# Nanobody variants against a small ubiquitin-related modifier

The target was a small ubiquitin-related modifier (SUMO) from Brassicaceae.

Target sequence: MVSSSTTISASTASKSRSLTPQRKITLKVKTQQDGREDVYKIGYNAHMKKLMDACCTKRNFEKDTVRFIFGRKELKPRQTPAQLMMEEGDIIDLVTEQGGG

Starting nanobody, numbered sequentially along the chain: EVQLVESGGGVVQPGGSLRLSCAASGFTFSYYVMSWVRQAPGKGPEWVSYINSFGFRTRYADSVKGRFTISRDNSKNTLYLQMNSLRPEDTALYYCAKPNYPGDPLLFDLSSQGTLVTVSS

Computed backbone of the complex, before any changes:
Amino acid sequence: MVSSSTTISASTASKSRSLTPQRKITLKVKTQQDGREDVYKIGYNAHMKKLMDACCTKRNFEKDTVRFIFGRKELKPRQTPAQLMMEEGDIIDLVTEQGGG
Amino acid sequence: EVQLVESGGGVVQPGGSLRLSCAASGFTFSYYVMSWVRQAPGKGPEWVSYINSFGFRTRYADSVKGRFTISRDNSKNTLYLQMNSLRPEDTALYYCAKPNYPGDPLLFDLSSQGTLVTVSS
């Protein structure tokens, strides 16, 4: 049995940079090995898995041989553009191990 | 259960500095944009700053730009606010906040106790 105890007034929402639901964002994926850039549109609140899968399908890459880098860190499939505060035209770096083996 | 516990507040003279901390638990901290919000006595809440999940993209209210720095350490589940060149108008109860869900990543509620910062000569 859990009831909330005393909290500071929480009924007022702070809303300074609200983005509309369903907004799409255009992102670029740059493959470091060959310099190719591809453009993807993804919902601002959609999982990055959607972009990753689309890219791997388009480029015929095996999913576990590629890494997607944003801001010097590897993207995780369940992250969203909103969580990363991505902006139109942001670049995601793709690093692939395909070719050698 | 989500918990956010602020600390580091206190009384300081104008021009002074304070560093606030917010210990987070009950959620995957590294996946969320995090915010600082403040509420001065008798006033409504005012957004101060937010930082992306990776910790490298930040935004500030105009009133604090150049004086405050938001940061995070995802390995410690901790959010920070370094406040420099403090002014009397910075006196407020400071809260950290997590967005509620994906429909609006900047929409959050304030359910923590906050930490009080008092700037007076």

All structures and effects on binding came from a computational model's assessment of the interface, and none was measured.

## F56P

Replacing F56 in the binder's CDR2 with proline decreased predicted affinity sharply. The phenyl ring had rested against target F70 and G71, whereas the proline candidate could not be placed reliably. Proline both removes the ring and constrains the backbone, and either could have been responsible.

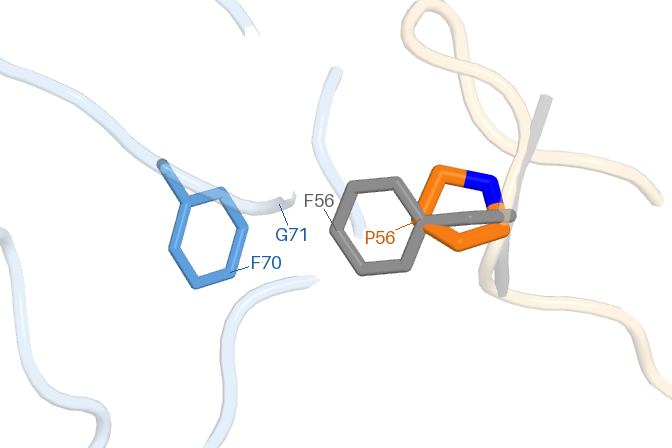
F56P overlaid on the earlier pose, with the old side chain gray, the new one orange and target F70 and G71 blue. Here and below, any dashes link polar atoms that lie close in one sampled model; the text follows the consensus of the predictions, so the two can differ.

## F56S

Serine at the same position was far inferior to the starting design by the score. Again no dependable binding mode emerged. Since serine lacks proline's backbone constraint, the simplest reading was that target F70 and G71 needed the ring against them.

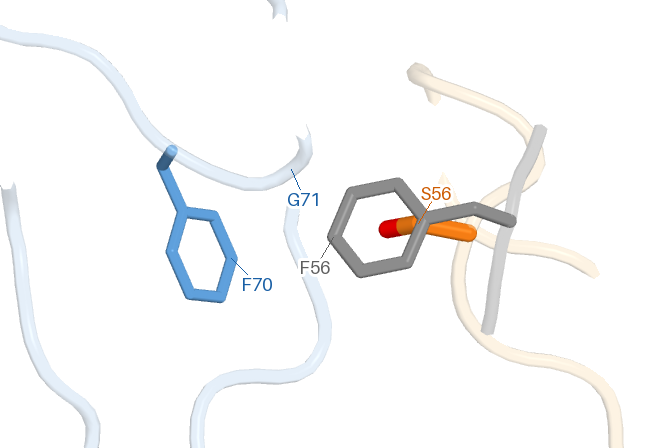
F56S overlaid on the earlier pose, beside target F70 and G71.

## Y31N+F108M

Pairing Y31N in CDR1 with F108M in CDR3 left predicted affinity essentially unchanged. N31 gave up the tyrosine's packing against target K76 but kept the hydrogen bond to target Q83, which came from the binder's backbone. M108 grazed target T6, T7 and I8, where F108 had made no consistent contact, and binder R59 stopped packing against target M85. The starting design remained the incumbent.

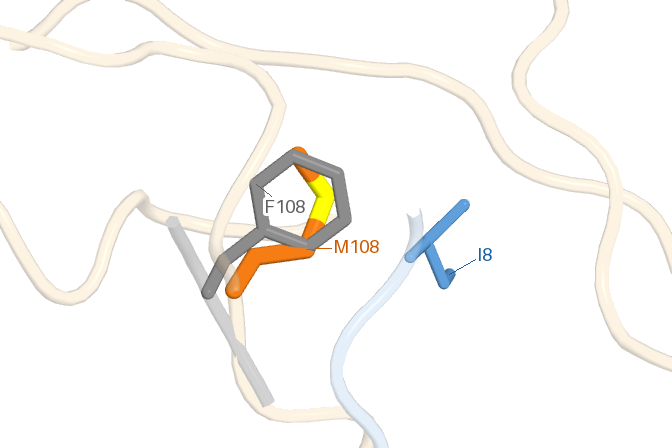
F108M near target I8, with the old binder overlaid on the new pose.

## S53I

With S53I in CDR2, predicted affinity increased greatly, and this candidate became the incumbent. Isoleucine kept the main-chain hydrogen bond with target Q83 and extended the packing from Q83 to target Q79 and L84. The added nonpolar contact apparently outweighed the loss of both the serine hydroxyl's bond to the Q83 backbone and binder F54's backbone bond to target K73.

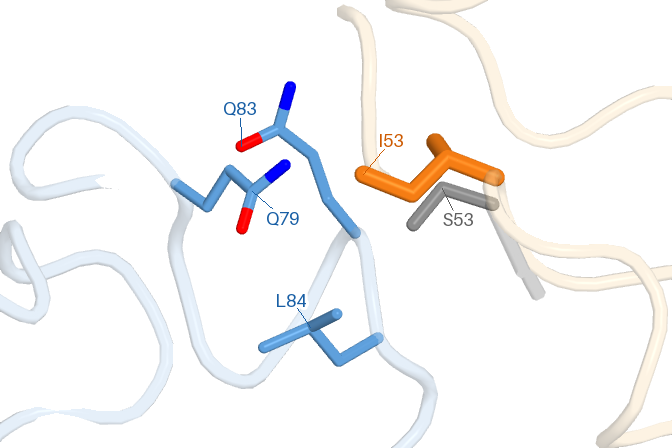
S53I among target Q79, Q83 and L84.

## F56Y

The F56Y candidate was far inferior by the score. In the incumbent, F56 lay against target F70, G71 and K73, but with tyrosine the model found no convincing pose. An aromatic ring was therefore not sufficient; the site may have had neither room nor a partner for the added hydroxyl.

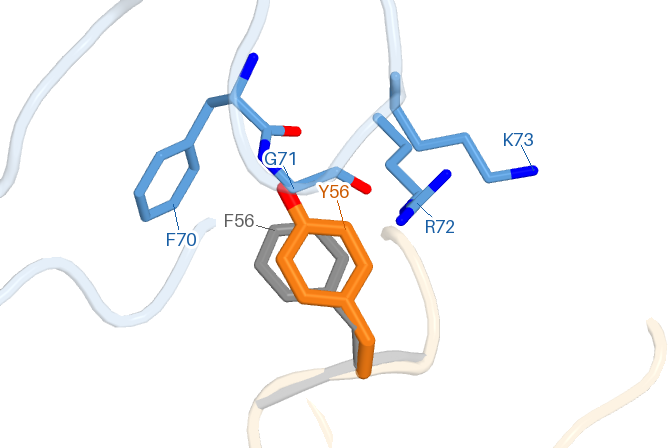
F56Y overlaid on the earlier pose, beside target F70, G71, R72 and K73.

## Y31T+Y101D

Predicted affinity held about level when Y31T was combined with Y101D in CDR3. Threonine preserved the backbone hydrogen bond to target Q83, and neither residue at binder position 101 engaged the target consistently. Framework residue P45 lost its contact with target I8 at no evident net cost. Neither change was kept.

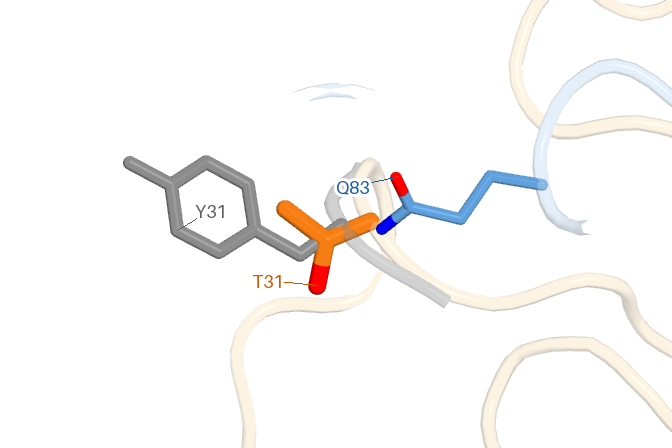
Y31T beside target Q83.

## Y101F+L106D

Together, the CDR3 changes Y101F and L106D decreased predicted affinity. Position 101 still had no stable partner. L106 had lacked one too, while D106 brushed T7, I8, A13, S16 and R17 in the target's N-terminal stretch. Such glancing contacts may have poorly repaid the partial desolvation of a carboxylate, although this pair alone could not assign the loss.

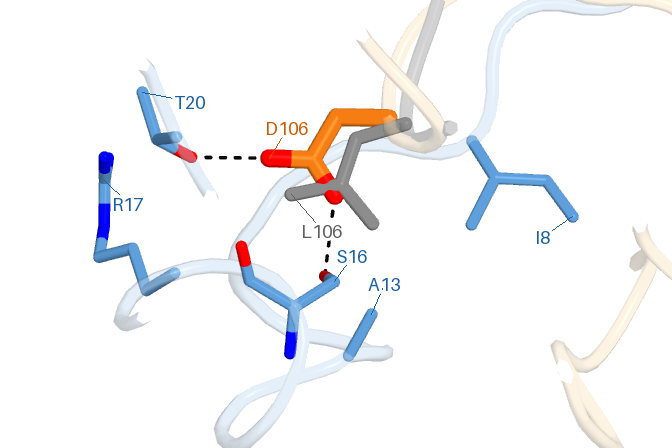
L106D near target I8, A13, S16, R17 and T20, with the old binder overlaid on the new pose.

## F56T

Threonine at binder position 56 was inferior to the incumbent by the score. It only skimmed target G71, where phenylalanine had covered F70, G71 and K73. The penalty was milder than with proline, serine or tyrosine, but all pointed to a site suited to a plain phenyl ring.

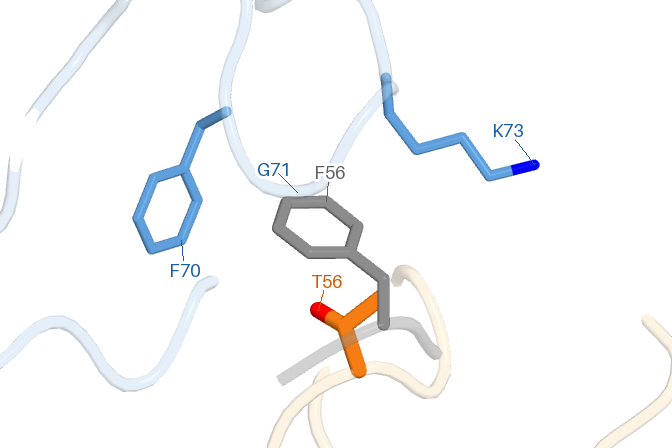
F56T with target F70, G71 and K73.

## Y101F

On its own, Y101F made no appreciable difference to predicted affinity and was not retained. Neither ring had a lasting target contact in this pose. That implicated L106D as the likely cause of the decrease with Y101F+L106D.

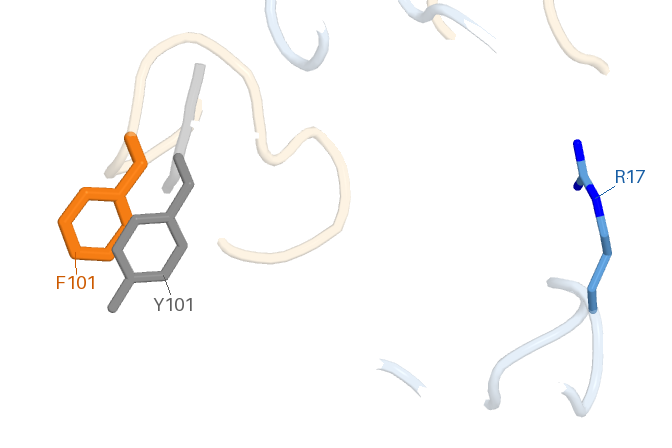
Y101F shown with target R17.

## N52L

A large decrease in predicted affinity followed N52L in CDR2. The asparagine had hydrogen-bonded to the backbone of target L84 while packing against L84 and M85, and the leucine candidate had no trustworthy placement. Leucine is similar in size but cannot make that bond, so the amide was probably what this position needed.

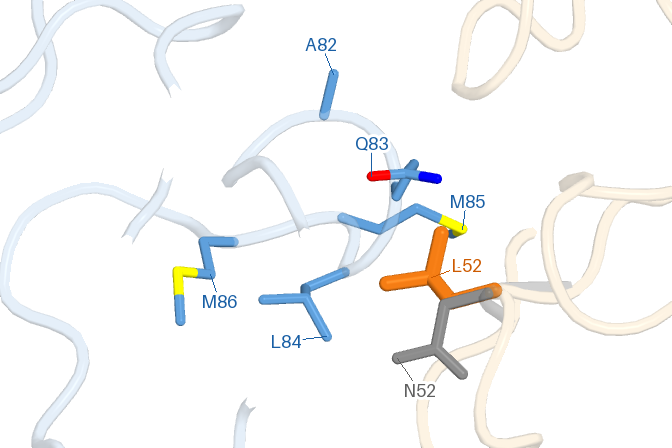
N52L overlaid on the earlier pose, along target A82 through M86.

## L107D

The CDR3 change L107D was superior by the score and joined S53I in the incumbent. Neither leucine nor aspartate held a steady contact with the target, but the pose shifted. Binder Y101 now hydrogen-bonded to target Y44 and packed against target A82 and M85, while binder P45 left target I8. The benefit thus seemed indirect, arising from how the rest of CDR3 met the target.

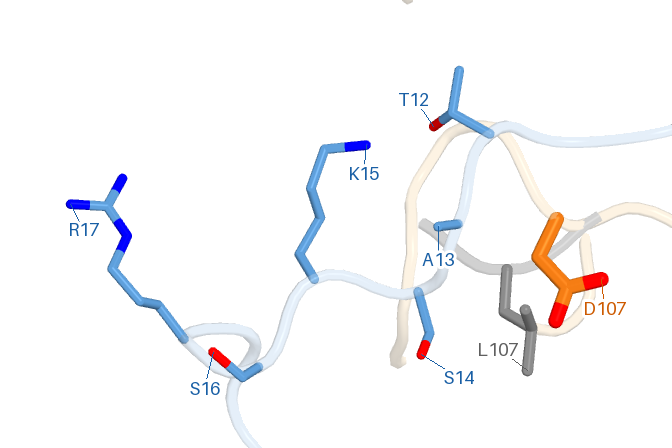
L107D shown with target T12 through R17.

## Y31D+F108Y

Predicted affinity increased with Y31D+F108Y, and both changes were carried forward. D31 made the same backbone hydrogen bond to target Q83 as before. F108 had just grazed target S9, and Y108 had no persistent contact. The pose moved again, but the contacts did not explain the gain, and neither change was tested alone.

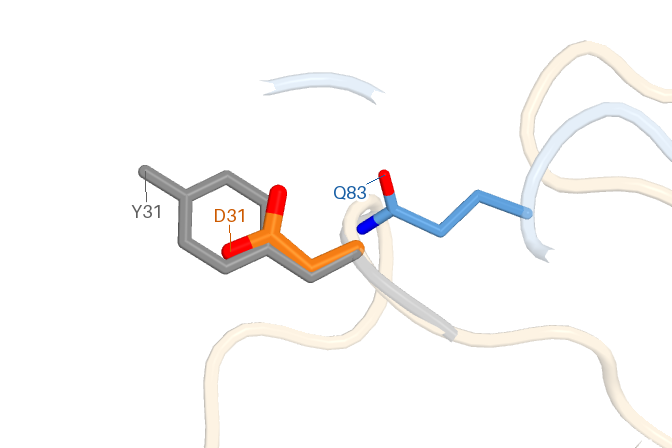
Y31D beside target Q83, with the old binder overlaid on the new pose.

## R57I

Exchanging R57 in CDR2 for isoleucine gave a candidate inferior by the score. The arginine had formed salt bridges with target E87 and D90, besides packing against target M85 and hydrogen-bonding to its backbone. In a shifted pose, isoleucine offered only packing against target F70 and M85, which apparently could not replace a positive charge at this acidic patch.

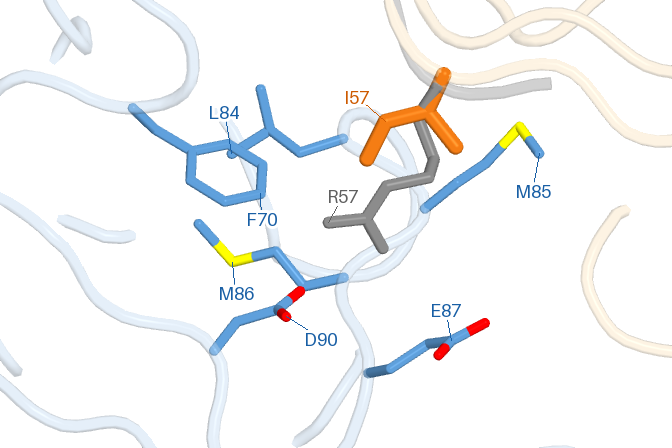
R57I with target F70, L84, M85, M86, E87 and D90.

## I53T+P102I

Combining I53T with P102I in CDR3 decreased predicted affinity steeply. T53 kept the main-chain bond and packing with target Q83 but no longer reached Q79 or L84. Binder residue 102 moved from target Y44 to M85 as the pose shifted, and binder Y101 lost its hold on target Y44 and A82. Both loops were disturbed, so the cost could not be divided between the changes.

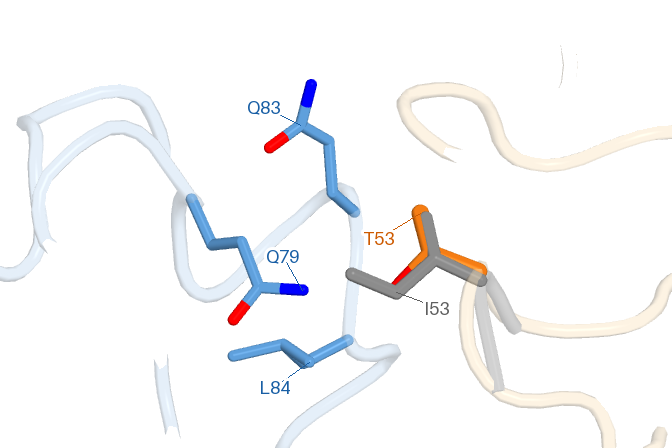
I53T with target Q79, Q83 and L84, the old binder overlaid on the new pose.

## I53A

By the score, I53A was inferior to the incumbent. Like serine and threonine, alanine held on to target Q83 without reaching Q79 or L84, which suggested that isoleucine's nonpolar bulk was what counted. Elsewhere, binder F56 came off target K73, and binder Y101 lost its hydrogen bond to target Y44.

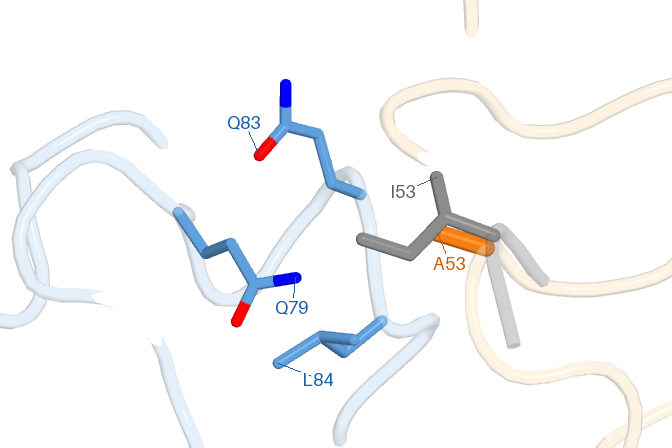
I53A among target Q79, Q83 and L84.

## V33L

Lengthening V33 in CDR1 to leucine greatly decreased predicted affinity. Leucine still touched target Q83 and M85, as valine had, but the pose changed, separating binder F56 from target K73 and binder Y101 from target Y44. The larger side chain probably acted as a wedge in an already close fit.

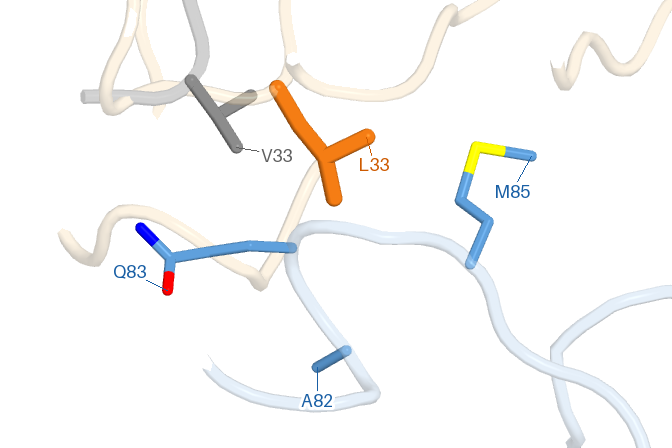
V33L beside target A82, Q83 and M85.

## V33T+G103Q

The candidate carrying V33T and the CDR3 change G103Q was far inferior by the score. T33 retained target Q83 but lost M85, and Q103 lightly touched target S18 and N45, where glycine had no regular partner. In the altered pose, binder P102 gained target A82, while binder Y101 lost both A82 and Y44. A hydroxyl may have suited the methionine poorly, or CDR3 may have needed glycine's flexibility; the pair did not distinguish these.

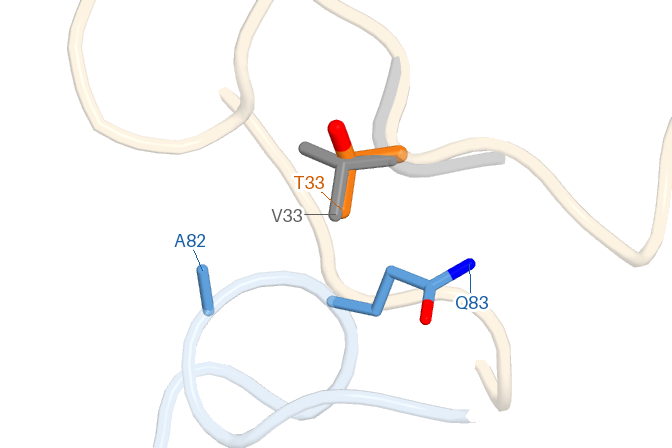
V33T near target A82 and Q83, with the old binder overlaid on the new pose.

## F54Y

F54Y in CDR2 was about even with the incumbent by the score and was not adopted. Despite a shift in pose, tyrosine kept the ring's packing against target K73, Q79 and L84, and added hydrogen bonds to target Q79 and the E74 backbone. These may merely have replaced bonds to water.

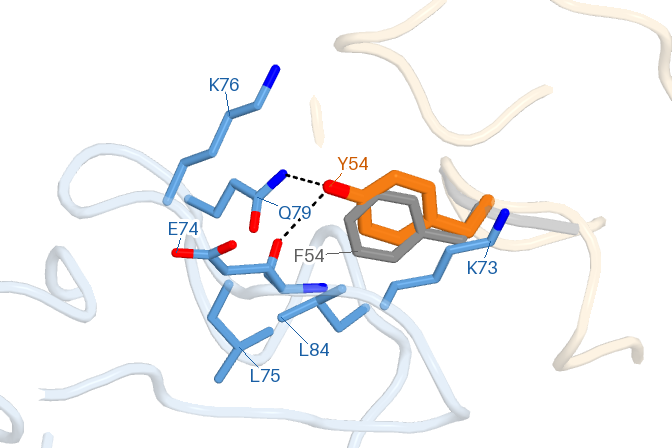
F54Y with target K73 through K76, Q79 and L84.

## P102H

Histidine in place of binder P102 decreased predicted affinity. Proline had sat against target Y44, whereas histidine made only marginal contact with target N45. The pose shifted, and binder Y101 disengaged from target Y44 and M85. The candidate containing P102I had also lost Y44, so proline plausibly helped position its neighbour as well as making its own contact.

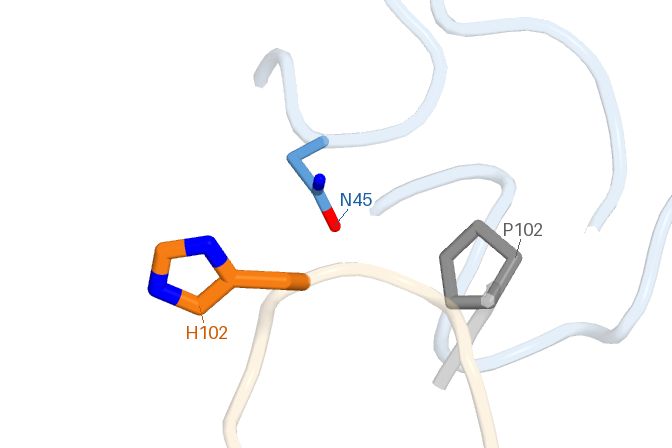
P102H near target N45, with the old binder overlaid on the new pose.

## Y31D+S53I+L107D+F108Y

The best design of the series carried Y31D+S53I+L107D+F108Y. It was far superior to the start by the score, and its interface was predicted with confidence.

Final sequence: EVQLVESGGGVVQPGGSLRLSCAASGFTFSDYVMSWVRQAPGKGPEWVSYINIFGFRTRYADSVKGRFTISRDNSKNTLYLQMNSLRPEDTALYYCAKPNYPGDPLDYDLSSQGTLVTVSS

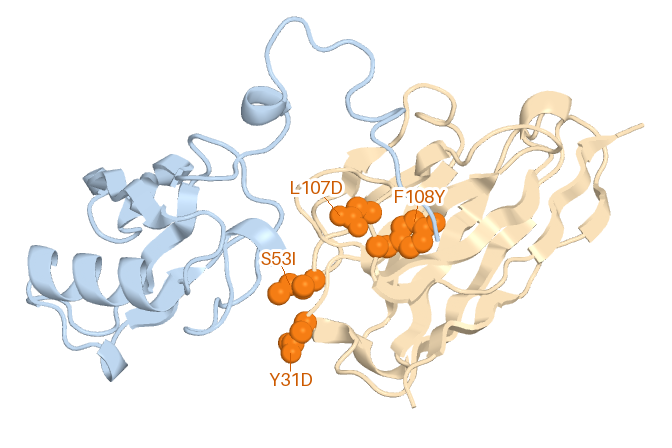
The whole final complex, with the target pale blue, the binder pale orange and the side chains that differ from the start as orange spheres.

The predictions favored a binder gripping target Q83, L84 and M85, chiefly through CDR2. On the binder, that meant an amide at 52 to bond with the target backbone, isoleucine at 53 to span target Q79, Q83 and L84, and a compact valine at 33, with Y50 also against target M85. Position 54 accepted phenylalanine or tyrosine, while 56 preferred phenylalanine against target F70, G71 and K73. Binder R57 supplied positive charge for target E87 and D90, and binder R59, which was never varied, also paired with E87.

In CDR3, the predictions favored aspartate at 107, apparently for a pose that brought binder Y101 and P102 onto target Y44. Binder position 31, which bonded through its backbone, seemed tolerant, as did 108. The changes to avoid, by the same predictions, were replacing F56 even with tyrosine, shrinking residue 53, enlarging residue 33, making 52 or 57 nonpolar, giving up P102 and, probably, placing aspartate at 106.